The target is an XRE family transcriptional regulator from Rhizobiaceae, and the binder is an antibody Fv.

Target sequence: MSMTTPILHEVTKVSATQDVDVYIVNVDLTDMNGERYVCDYCSRPDDSFGLNPIIRAWLTDNPDFPIDPYVPPAEPTAEELRAMMPPISPRQLRLALVRNGHSLASVDAAISALPDGQEKEESQIAWEYGTSFERLSPTLQAVAGALQMAPESVDVMWSQALAI

Starting heavy-chain and light-chain variable domains: VH: EVQLVESGGGLVQPGGSLRLSCAASGFTLSYYLMHWVRQAPGKGLEWVASILRDAGYIYYADSVKGRFTISADTSKNTAYLQMNSLRAEDTAVYYCARDYVLIMYYWGQGTLVTVSS VL: DIQMTQSPSSLSASVGDRVTITCRASQRIESGFFLAWYQQKPGKAPKLLIYSANRLQSGVPSRFSGSRSGTDFTLTISSLQPEDFATYYCQQTFLPSSITFGQGTKVEIK

The predicted pose of the binder on its target:
């Protein structure tokens, strides 16, 4: 198997990272196997392997190339985190609501107060016949709203329910 | 910007009492699950207590039930840990932390409690 | 309660080494959602590194990664840097009435 000399054809973007002197470099290159592709390469100053030396040489030779500033990843929204919570069973949900002081009659009233139509009927079916509940289900959101439960309170109740 | 500052640590004799405070800024404390976590010298982290003030949820580790009381004062945006019947094994740095969807995201600097004769 | 057994309790490594720390739950946890990793330096508060088993907290370098396989959880540092010498803790938050941490792994200079 012959190794080929890697070729750096183009750099289109250089982005800073949180680490000093570490960059994400968008490159068009031919690698040691002779394959050509475009990728984002994480270039570290202390890496002497693979494609990094040719990328570091390019960075040294092109000091005026614009470097996009580091932008930290956004913190996840509460909704994104809640979407990742595991589902609970109908028994778990009913027990958790009761143990947190909410009667099943008040839940039935909350569902009955929804606007008439398909969404109300689907919530009634989900409540009576559903086999699992997602943290962000429309039925749960409607019930929690009607019971004046803050989303943070529902998060704690969800964790309690999962332990039942 | 979220900040948590613990205070009230110190030296206390066994059987004594102490109240820790966790002053919060950058958010309304009563809306979030707040935790106390302690670390004995040279040891690991141990959860102690949690409060979600507006929902009335309060939880304690078995090692402190009946001796410690967690509370919050919305007018001062401050959580408290009242520690009674203190023992040598309660010696630790006490941290407060703010929860975010069941994750301890933000931590204070800690306050040292030493229980020694 | 769910006990978190962390291994090794300590390790020595050189700058540039790949480091793997394992945490084992005493029971199956419903999802990776309830699993976090923290870094703690002497005299400092713990710092969240990883939440939901494999998600990096904002501002954490990409050399950190996490994974889950059944009851086993791993934290990996792909190329150890001088600032990474610290103690690392896993945590499960599944049971709010009984939140538990691993006993810690101290990473030291070889």
């Amino acid at each position: 198997m012959s190794m080929t000399t890697p070729i750096l054809h183009e750099v289109t973007k250089v982005s800073a990272t949180q680490d000093v002197d570490v960059y994400i470099v968008n490159v068009d290159l031919t690698d040691m196997n002779g394959e050509r592709y475009v990728c984002d390469y994480c270039s570290r100053p202390d890496d002497s392997f693979g494609l990094n030396p040719i990328i570091r040489a390019w960075l040294t030779d092109n000091p005026d190339f614009p470097i996009d500033p580091y932008v930290p990843p956004a913190e996840p929204t509460a909704e994104e985190l809640r979407a990742m919570m595991p589902p609970i069973s109908p028994r778990q949900l009913r027990l958790a609501l009761v143990r947190n002081g909410h009667s099943l009659a008040s839940v039935d009233a909350a569902i009955s107060a929804l606007p008439d139509g398909q969404e109300k009927e689907e919530s009634q079916i989900a409540w009576e016949y559903g086999t699992s509940f997602e943290r962000l289900s429309p039925t749960l959101q409607a019930v929690a709203g009607a019971l004046q439960m803050a989303p943070e309170s529902v998060d704690v109740m969800w964790s309690q329910a999962l332990a039942i | 910007e979220v900040q948590l500052v613990e205070s009230g640590g110190g030296l206390v004799q066994p059987g004594g009492s102490l109240r820790l405070s966790c002053a919060a800024s950058g958010f309304t404390l009563s809306y979030y699950l707040m935790h106390w976590v302690r670390q004995a010298p040279g040891k690991g982290l141990e959860w102690v207590a949690s409060i979600l003030r507006d929902a009335g949820y309060i939880y304690y580790a078995d090692s402190v039930k009946g001796r410690f009381t967690i509370s919050a004062d919305t007018s001062k945006n401050t959580a408290y840990l009242q520690m009674n019947s203190l023992r040598a094994e309660d010696t630790a740095v006490y941290y407060c932390a703010r929860d975010y969807v069941l994750i301890m995201y933000y931590w204070g600097q800690g306050t040292l409690v030493t229980v020694s004769s | 309660d769910i006990q978190m057994t962390q291994s090794p309790s300590s390790l020595s490594a050189s700058v540039g080494d790949r480091v793997t720390i394992t945490c084992r739950a005493s029971q199956r946890i419903e999802s990776g959602f309830f699993l976090a990793w923290y870094q703690q330096k002497p005299g400092k508060a713990p710092k969240l590194l990883i939440y939901s088993a494999n998600r990096l907290q904002s501002g954490v370098p990409s050399r950190f990664s996490g994974s889950r396989s059944g009851t086993d959880f791993t934290l990996t540092i792909s190329s150890l840097q001088p600032e990474d010498f610290a103690t690392y803790y896993c945590q499960q938050t599944f049971l709010p009435s009984s939140i538990t941490f691993g006993q810690g792994t101290k990473v030291e200079i070889k």

Every structure and every binding effect described here is computed from structure-based models; none has been measured. Residues are numbered sequentially along each chain.

The first round combines three mutations: heavy-chain Y100F and I103V with light-chain S52I. In the starting design, the side chain of heavy-chain Y100 hydrogen-bonds to the backbone of target P76 and A78 and packs against A78 and L81. Heavy-chain I103 also packs on L81, while light-chain S52 lies only loosely near M84. Against the working design, the triple mutant is predicted to be weaker, so the starting design is kept. F100 still packs on A78 and L81 but makes no hydrogen bonds, V103 loses its steady contact, and I52 gains packing on M84. Phenylalanine lacks tyrosine's hydroxyl, which probably accounts for the missing hydrogen bonds, though the loss in binding belongs to the set.

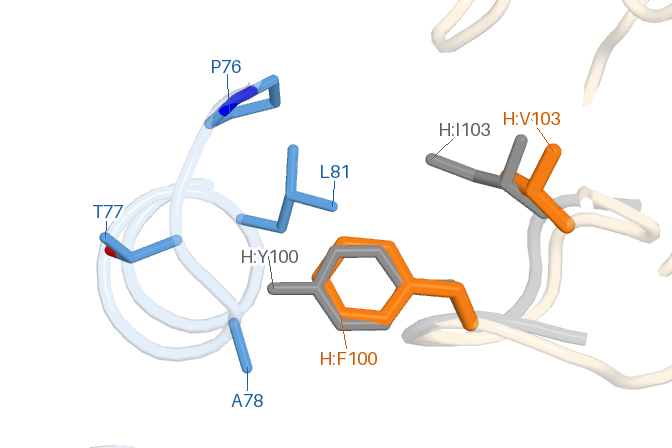
Heavy-chain Y100F and I103V near target P76, T77, A78 and L81, with the old side chains in gray, the new ones in orange and the target's residues in blue. Throughout, dashed lines are the polar contacts of just the one model drawn; the text goes by what most predictions agree on, which may be fewer bonds.

The second round brings heavy-chain Y100L together with light-chain R55K and F94L. Y100 has the contacts just described; R55 packs on target M84; F94 packs on L162 and A163, and its backbone hydrogen-bonds to S159. The variant's predicted grip on the target is much looser than before, and the mutations are dropped. L100 keeps its packing on A78 and L81 without the hydrogen bonds, K55 hardly reaches M84, and L94 keeps its backbone bond but loses A163. Leucine cannot replace the polar part of tyrosine's role, a plausible contributor alongside the light-chain changes.

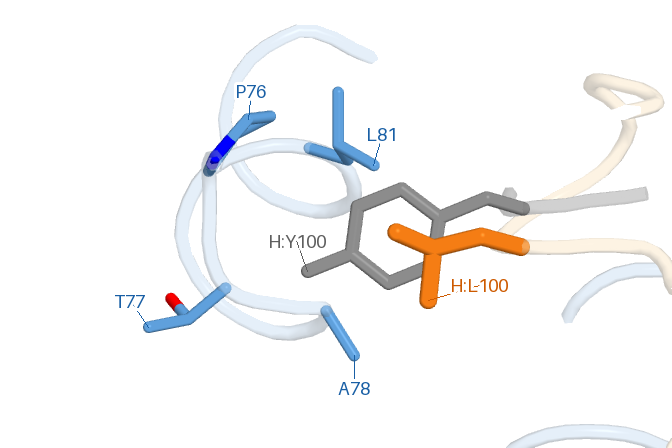
Heavy-chain Y100L beside target P76, T77, A78 and L81.

In the third round, both mutations are in the light chain: S52D and S58E. S52 sits near target M84 with little contact, and the side chain of S58 hydrogen-bonds to the backbone of P73. Once the double mutant is adopted, the binder is predicted to bind the target far more loosely, and the working design stays unchanged. The model settles on no reliable placement for the variant, so its new contacts cannot be read. Both mutations add negative charge close to a stretch of target that includes E75, E79 and E80, and repulsion is a reasonable inference.

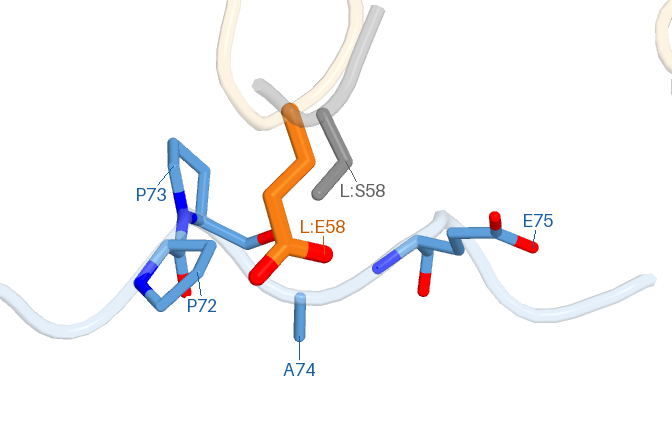
Light-chain S58E laid onto the earlier design's pose, with target P72, P73, A74 and E75.

The fourth round pairs heavy-chain Y59S with light-chain E30I. Y59 packs on target V156 and hydrogen-bonds to Q160, while E30 sits at the margin of P86 and L162. The predicted outcome is a gain in binding to the target, and both mutations are carried forward. The contacts do not explain it well: S59 makes no steady contact, heavy-chain Y57 loses its hydrogen bond and packing at N100, and I30 touches P86 and L162 as lightly as E30 did. An uncharged, nonpolar side chain may simply suit those two residues better than glutamate, but the pair was not tested separately.

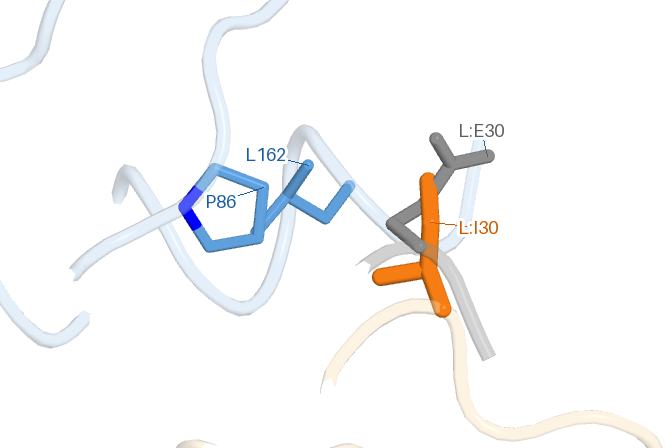
Light-chain E30I near target P86 and L162.

The fifth round changes the light chain at three places, S31I, F34V and R55I. S31 packs on target P86, F34 packs on P86 and L162, and R55 now only grazes M84. Against the working design, this variant is predicted to be much weaker, and it is set aside. No dependable pose emerges from which to read new contacts. Valine is smaller than phenylalanine and not aromatic, so F34V may leave P86 and L162 poorly covered, although any of the three could be responsible.

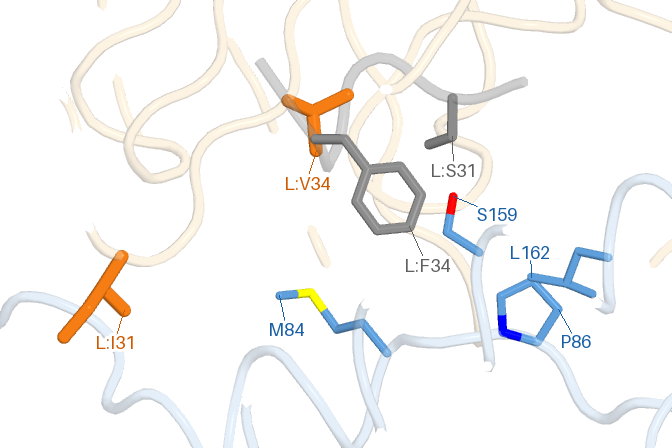
Light-chain F34V and S31I around target M84, P86, S159 and L162.

The sixth round places three mutations in the heavy chain: A55N, V101F and L102H. A55 lies near target S153 with slight contact, V101 packs on A78, L81 and R82, and L102 packs on D155. The variant's predicted grip on the target is far looser than before, and the working design is retained. Again the modelled placement is too uncertain to give contacts. The much bulkier phenylalanine may not fit where V101 packs, but the round cannot separate its effect from the other two.

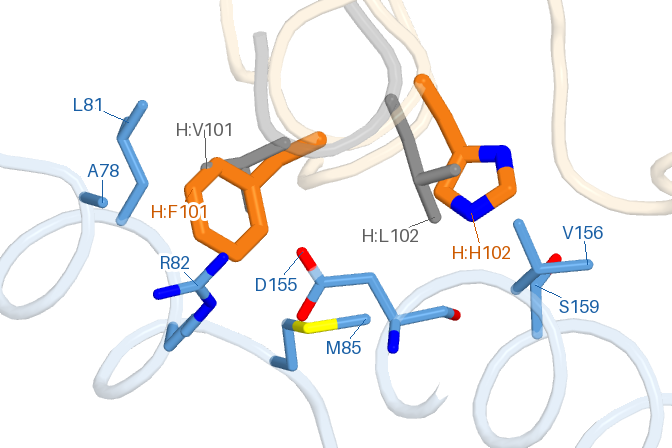
Heavy-chain V101F and L102H laid onto the earlier design's pose, with target A78, L81, R82, M85, D155, V156 and S159.

The seventh round joins heavy-chain Y57K and Y105M with light-chain R55G. Y57 packs on target V156, Y105 packs on E75, and R55 lies loosely by M84. Once these mutations are adopted, the binder is predicted to bind the target more loosely, so they are not kept. K57 exchanges its packing on V156 for a hydrogen bond to N100, M105 still packs on E75, and G55 has no steady contact. Elsewhere, heavy-chain L102 gains M85 and light-chain S58 gains E75. A charged lysine is a poor substitute for an aromatic ring against valine, which may outweigh these gains.

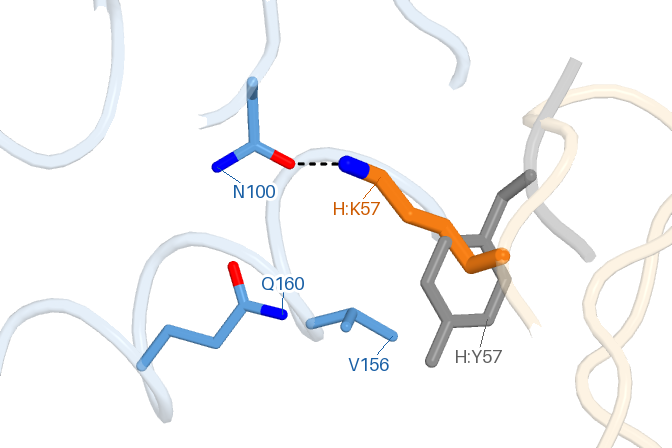
Heavy-chain Y57K with target N100, V156 and Q160.

The eighth round consists of heavy-chain V101H and Y105K and light-chain S31I. V101 packs on target A78, L81 and R82, Y105 on E75, and S31 on P86. The predicted outcome is a large loss of binding to the target, and the working design stands. The variant has no trustworthy pose, so contacts offer no explanation. Histidine is more polar than valine and probably less at home beside A78 and L81; the opposite charges of K105 and E75 do not rescue the combination.

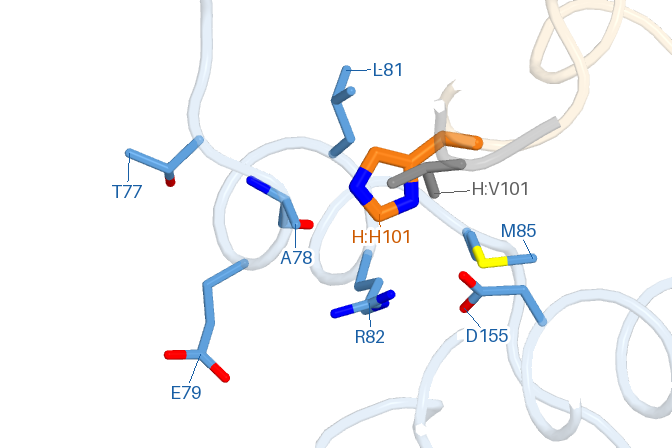
Heavy-chain V101H laid onto the earlier design's pose, with target T77, A78, E79, L81, R82, M85 and D155.

The ninth round alters neighboring light-chain residues, T93Y and F94Y. T93 comes close to target S159 with little contact; F94 packs on L162 and A163 and bonds to S159 through its backbone. Against the working design, the double mutant is predicted to be far weaker, and it is rejected. Y94 loses the backbone bond and keeps only slight contact with L162 and A163, Y93 adds nothing firm, and heavy-chain V101 loses R82. Tyrosine's added hydroxyl may be unwelcome beside L162 and A163, though T93Y could equally disturb the loop.

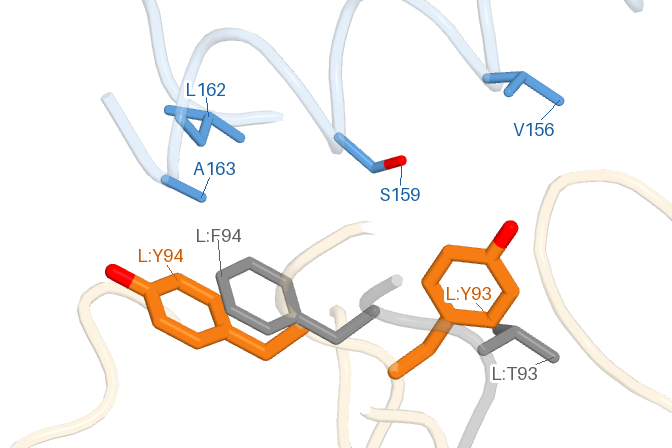
Light-chain F94Y and T93Y near target V156, S159, L162 and A163.

The tenth round tests light-chain I30L and F33V. I30 lies lightly against target P86 and L162, while F33 packs on L81, M84 and M85. The variant's predicted grip on the target is much looser than before, and neither mutation is carried forward. No reliable contacts can be read for it. Valine offers less surface than phenylalanine to cover L81 and the two methionines, a likely but unisolated cause.

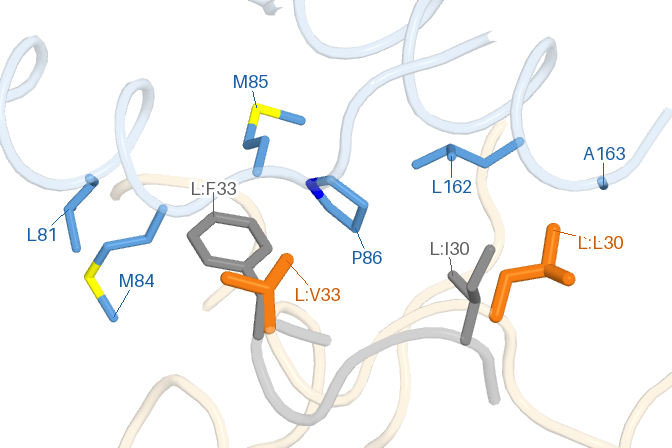
Light-chain F33V and I30L laid onto the earlier design's pose, with target L81, M84, M85, P86, L162 and A163.

The eleventh round unites heavy-chain Y57F with light-chain S58F and S97E. Y57 packs on target V156, the side chain of S58 hydrogen-bonds to the backbone of P73, and S97 has no steady contact. Once the three are adopted, the binder is predicted to bind the target more tightly, and they enter the working design. F57 keeps V156, F58 gives up the hydrogen bond and packs on P72, and E97 hydrogen-bonds to Q160. That new polar contact may contribute, but the gain is shared among three mutations.

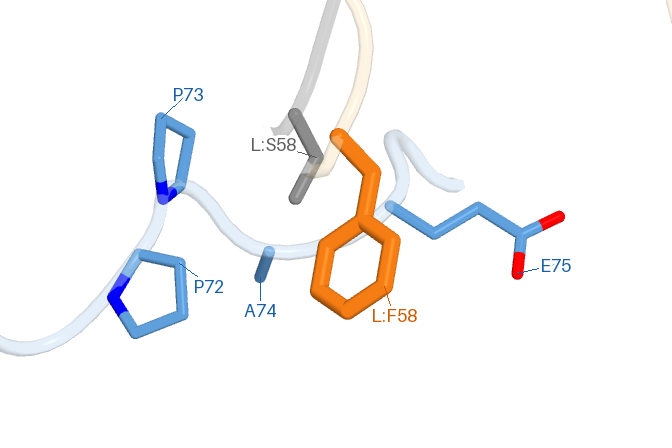
Light-chain S58F with target P72, P73, A74 and E75.

The twelfth round introduces heavy-chain F57V and light-chain Y51K. F57 packs on target V156, and Y51 packs on P76 and L81. The predicted outcome is a large loss of binding to the target, and the working design is unchanged. V57 makes no steady contact, K51 keeps P76 but not L81, and heavy-chain I103 also loses L81; a new backbone hydrogen bond from light-chain T93 to S159 does not compensate. Valine is smaller than phenylalanine, which may explain the lost contact with V156.

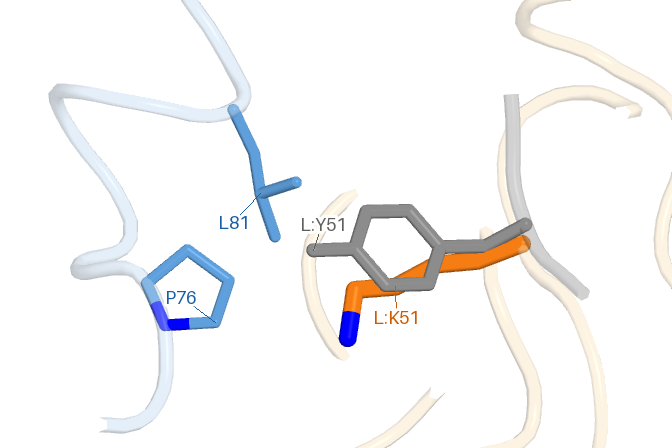
Light-chain Y51K beside target P76 and L81.

The thirteenth round applies light-chain I30Y, F58S and F94W. I30 now packs on target P86 and L162, F58 on P72, and F94 on L162 and A163 with its backbone bonded to S159. Against the working design, the triple mutant is predicted to be weaker, and it is discarded. Y30 keeps its contacts, S58 packs on P73, and W94 keeps the backbone bond but no longer packs on L162 or A163. T93 gains a backbone bond to S159 and L95 packs on A163, while light-chain G59 loses its backbone bond to Q18. Tryptophan may be too large for the place F94 occupies.

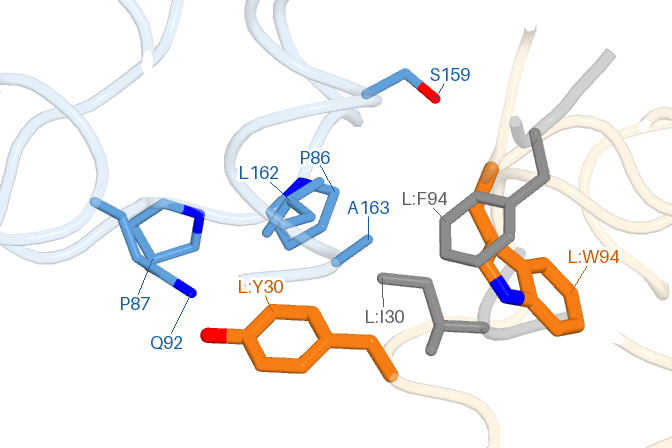
Light-chain F94W and I30Y around target P86, P87, Q92, S159, L162 and A163.

The fourteenth round assembles heavy-chain F57N with light-chain F34Y and F94P. F57 packs on target V156, F34 on P86 and L162, and F94 has the contacts already described. The variant's predicted grip on the target is far looser than before, and the working design remains. Its pose is too unsettled to show what replaces those contacts. Asparagine is polar where phenylalanine had met a valine, one likely weakness among three changes.

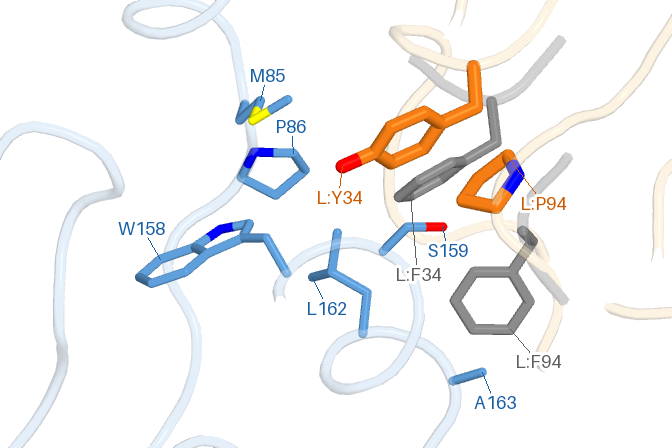
Light-chain F34Y and F94P with target M85, P86, W158, S159, L162 and A163.

The fifteenth round links heavy-chain Y105R to light-chain F58S and F94L. Y105 packs on target E75, F58 on P72, and F94 on L162 and A163. Once these mutations are adopted, the binder is predicted to bind the target about as before, and they are not carried forward. R105 adds a salt bridge with E75, S58 hydrogen-bonds to the P73 backbone, and light-chain Q57 hydrogen-bonds to E75. Against this, L94 loses its packing on L162 and A163, though not its backbone bond. Polar gains and nonpolar losses may roughly cancel.

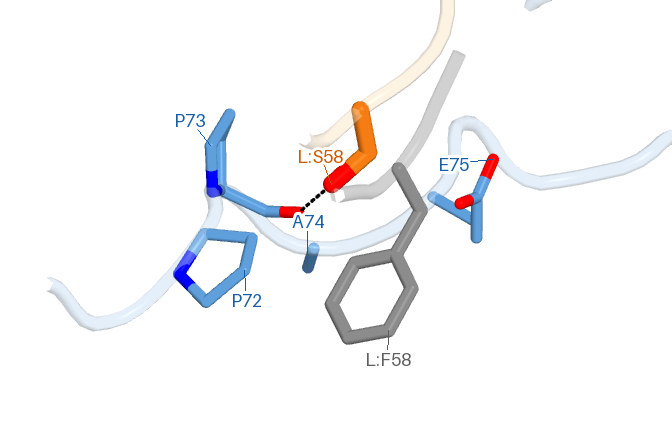
Light-chain F58S near target P72, P73, A74 and E75.

The sixteenth round unites heavy-chain D99T with light-chain Y51L and F58S. D99 has no steady contact, Y51 packs on target P76 and L81, and F58 packs on P72. The predicted outcome is a gain in binding to the target, and all three mutations are kept. T99 hydrogen-bonds to E152, L51 retains L81, and S58 hydrogen-bonds to the P73 backbone and packs on E75. Nearby, light-chain S52 now packs on M84 and R55 on P76. Replacing a negative aspartate near the negative E152 with a neutral threonine is a plausible help, though not an isolated one.

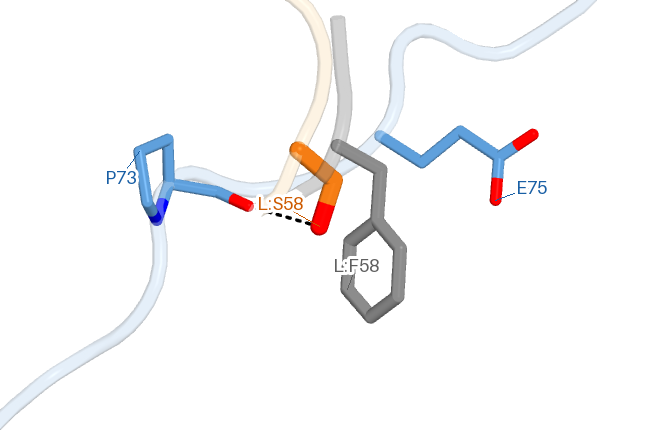
Light-chain F58S, the old binder laid onto the new pose, with target P73 and E75.

The seventeenth round includes heavy-chain Y32W and L102I and light-chain S52Y. Y32 packs on target E152, L102 on D155 and V156, and S52 on M84. Against the working design, this variant is predicted to be weaker, and it is not adopted. W32 keeps E152, I102 loses V156, and Y52 adds L81 to M84. Light-chain F33 and L51 both lose L81, however, and R55 loses a salt bridge with E80. The bulk of Y52 may disturb these neighbors.

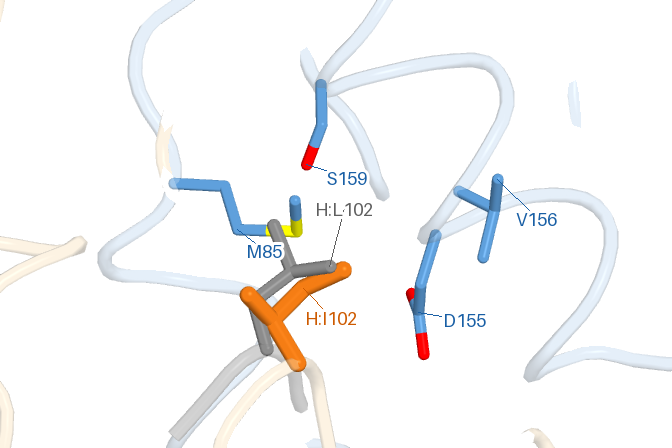
Heavy-chain L102I with target M85, D155, V156 and S159.

The best design overall is therefore the one formed in the sixteenth round, predicted to bind far more strongly than the starting design. It differs from the start by heavy-chain Y57F, Y59S and D99T and light-chain E30I, Y51L and S97E; light-chain position 58 is serine again.

Final heavy-chain and light-chain variable domains: VH: EVQLVESGGGLVQPGGSLRLSCAASGFTLSYYLMHWVRQAPGKGLEWVASILRDAGFISYADSVKGRFTISADTSKNTAYLQMNSLRAEDTAVYYCARTYVLIMYYWGQGTLVTVSS VL: DIQMTQSPSSLSASVGDRVTITCRASQRIISGFFLAWYQQKPGKAPKLLILSANRLQSGVPSRFSGSRSGTDFTLTISSLQPEDFATYYCQQTFLPESITFGQGTKVEIK

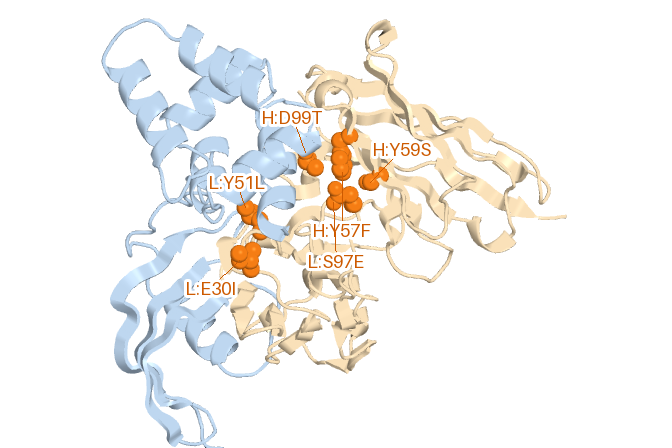
The whole final complex, with the target in pale blue, the binder in pale orange and the side chains that differ from the start as orange spheres.

Taken together, the predictions favor a binder that covers a nonpolar surface while respecting the acidic residues around it. In the heavy chain, Y100 both packs on A78 and L81 and hydrogen-bonds to the backbone of P76 and A78; phenylalanine and leucine keep only the packing, and both appear in weaker variants. V101 and L102 favor their original nonpolar side chains. Position 57 favors an aromatic ring against V156, with lysine, valine and asparagine all in losing sets. Threonine at 99 suits E152. At 105, tyrosine serves well and arginine appears in a neutral set.

In the light chain, F33 and F34 favor staying aromatic and unmodified over L81, M84, M85 and L162. F94 is the safest choice at its position, since tyrosine, tryptophan and proline accompany losses and leucine gives mixed results. Isoleucine at 30 and leucine at 51 belong to improved sets, as does E97, which reaches Q160. Position 58 accepts serine or phenylalanine, and R55 is best kept for its salt bridge with E80. The main things to avoid are added negative charge near E75 and E80, polar or charged replacements at the nonpolar contacts, and bulk at light-chain position 52. Because every round combines mutations, these are preferences with shared evidence, not proven effects of single residues.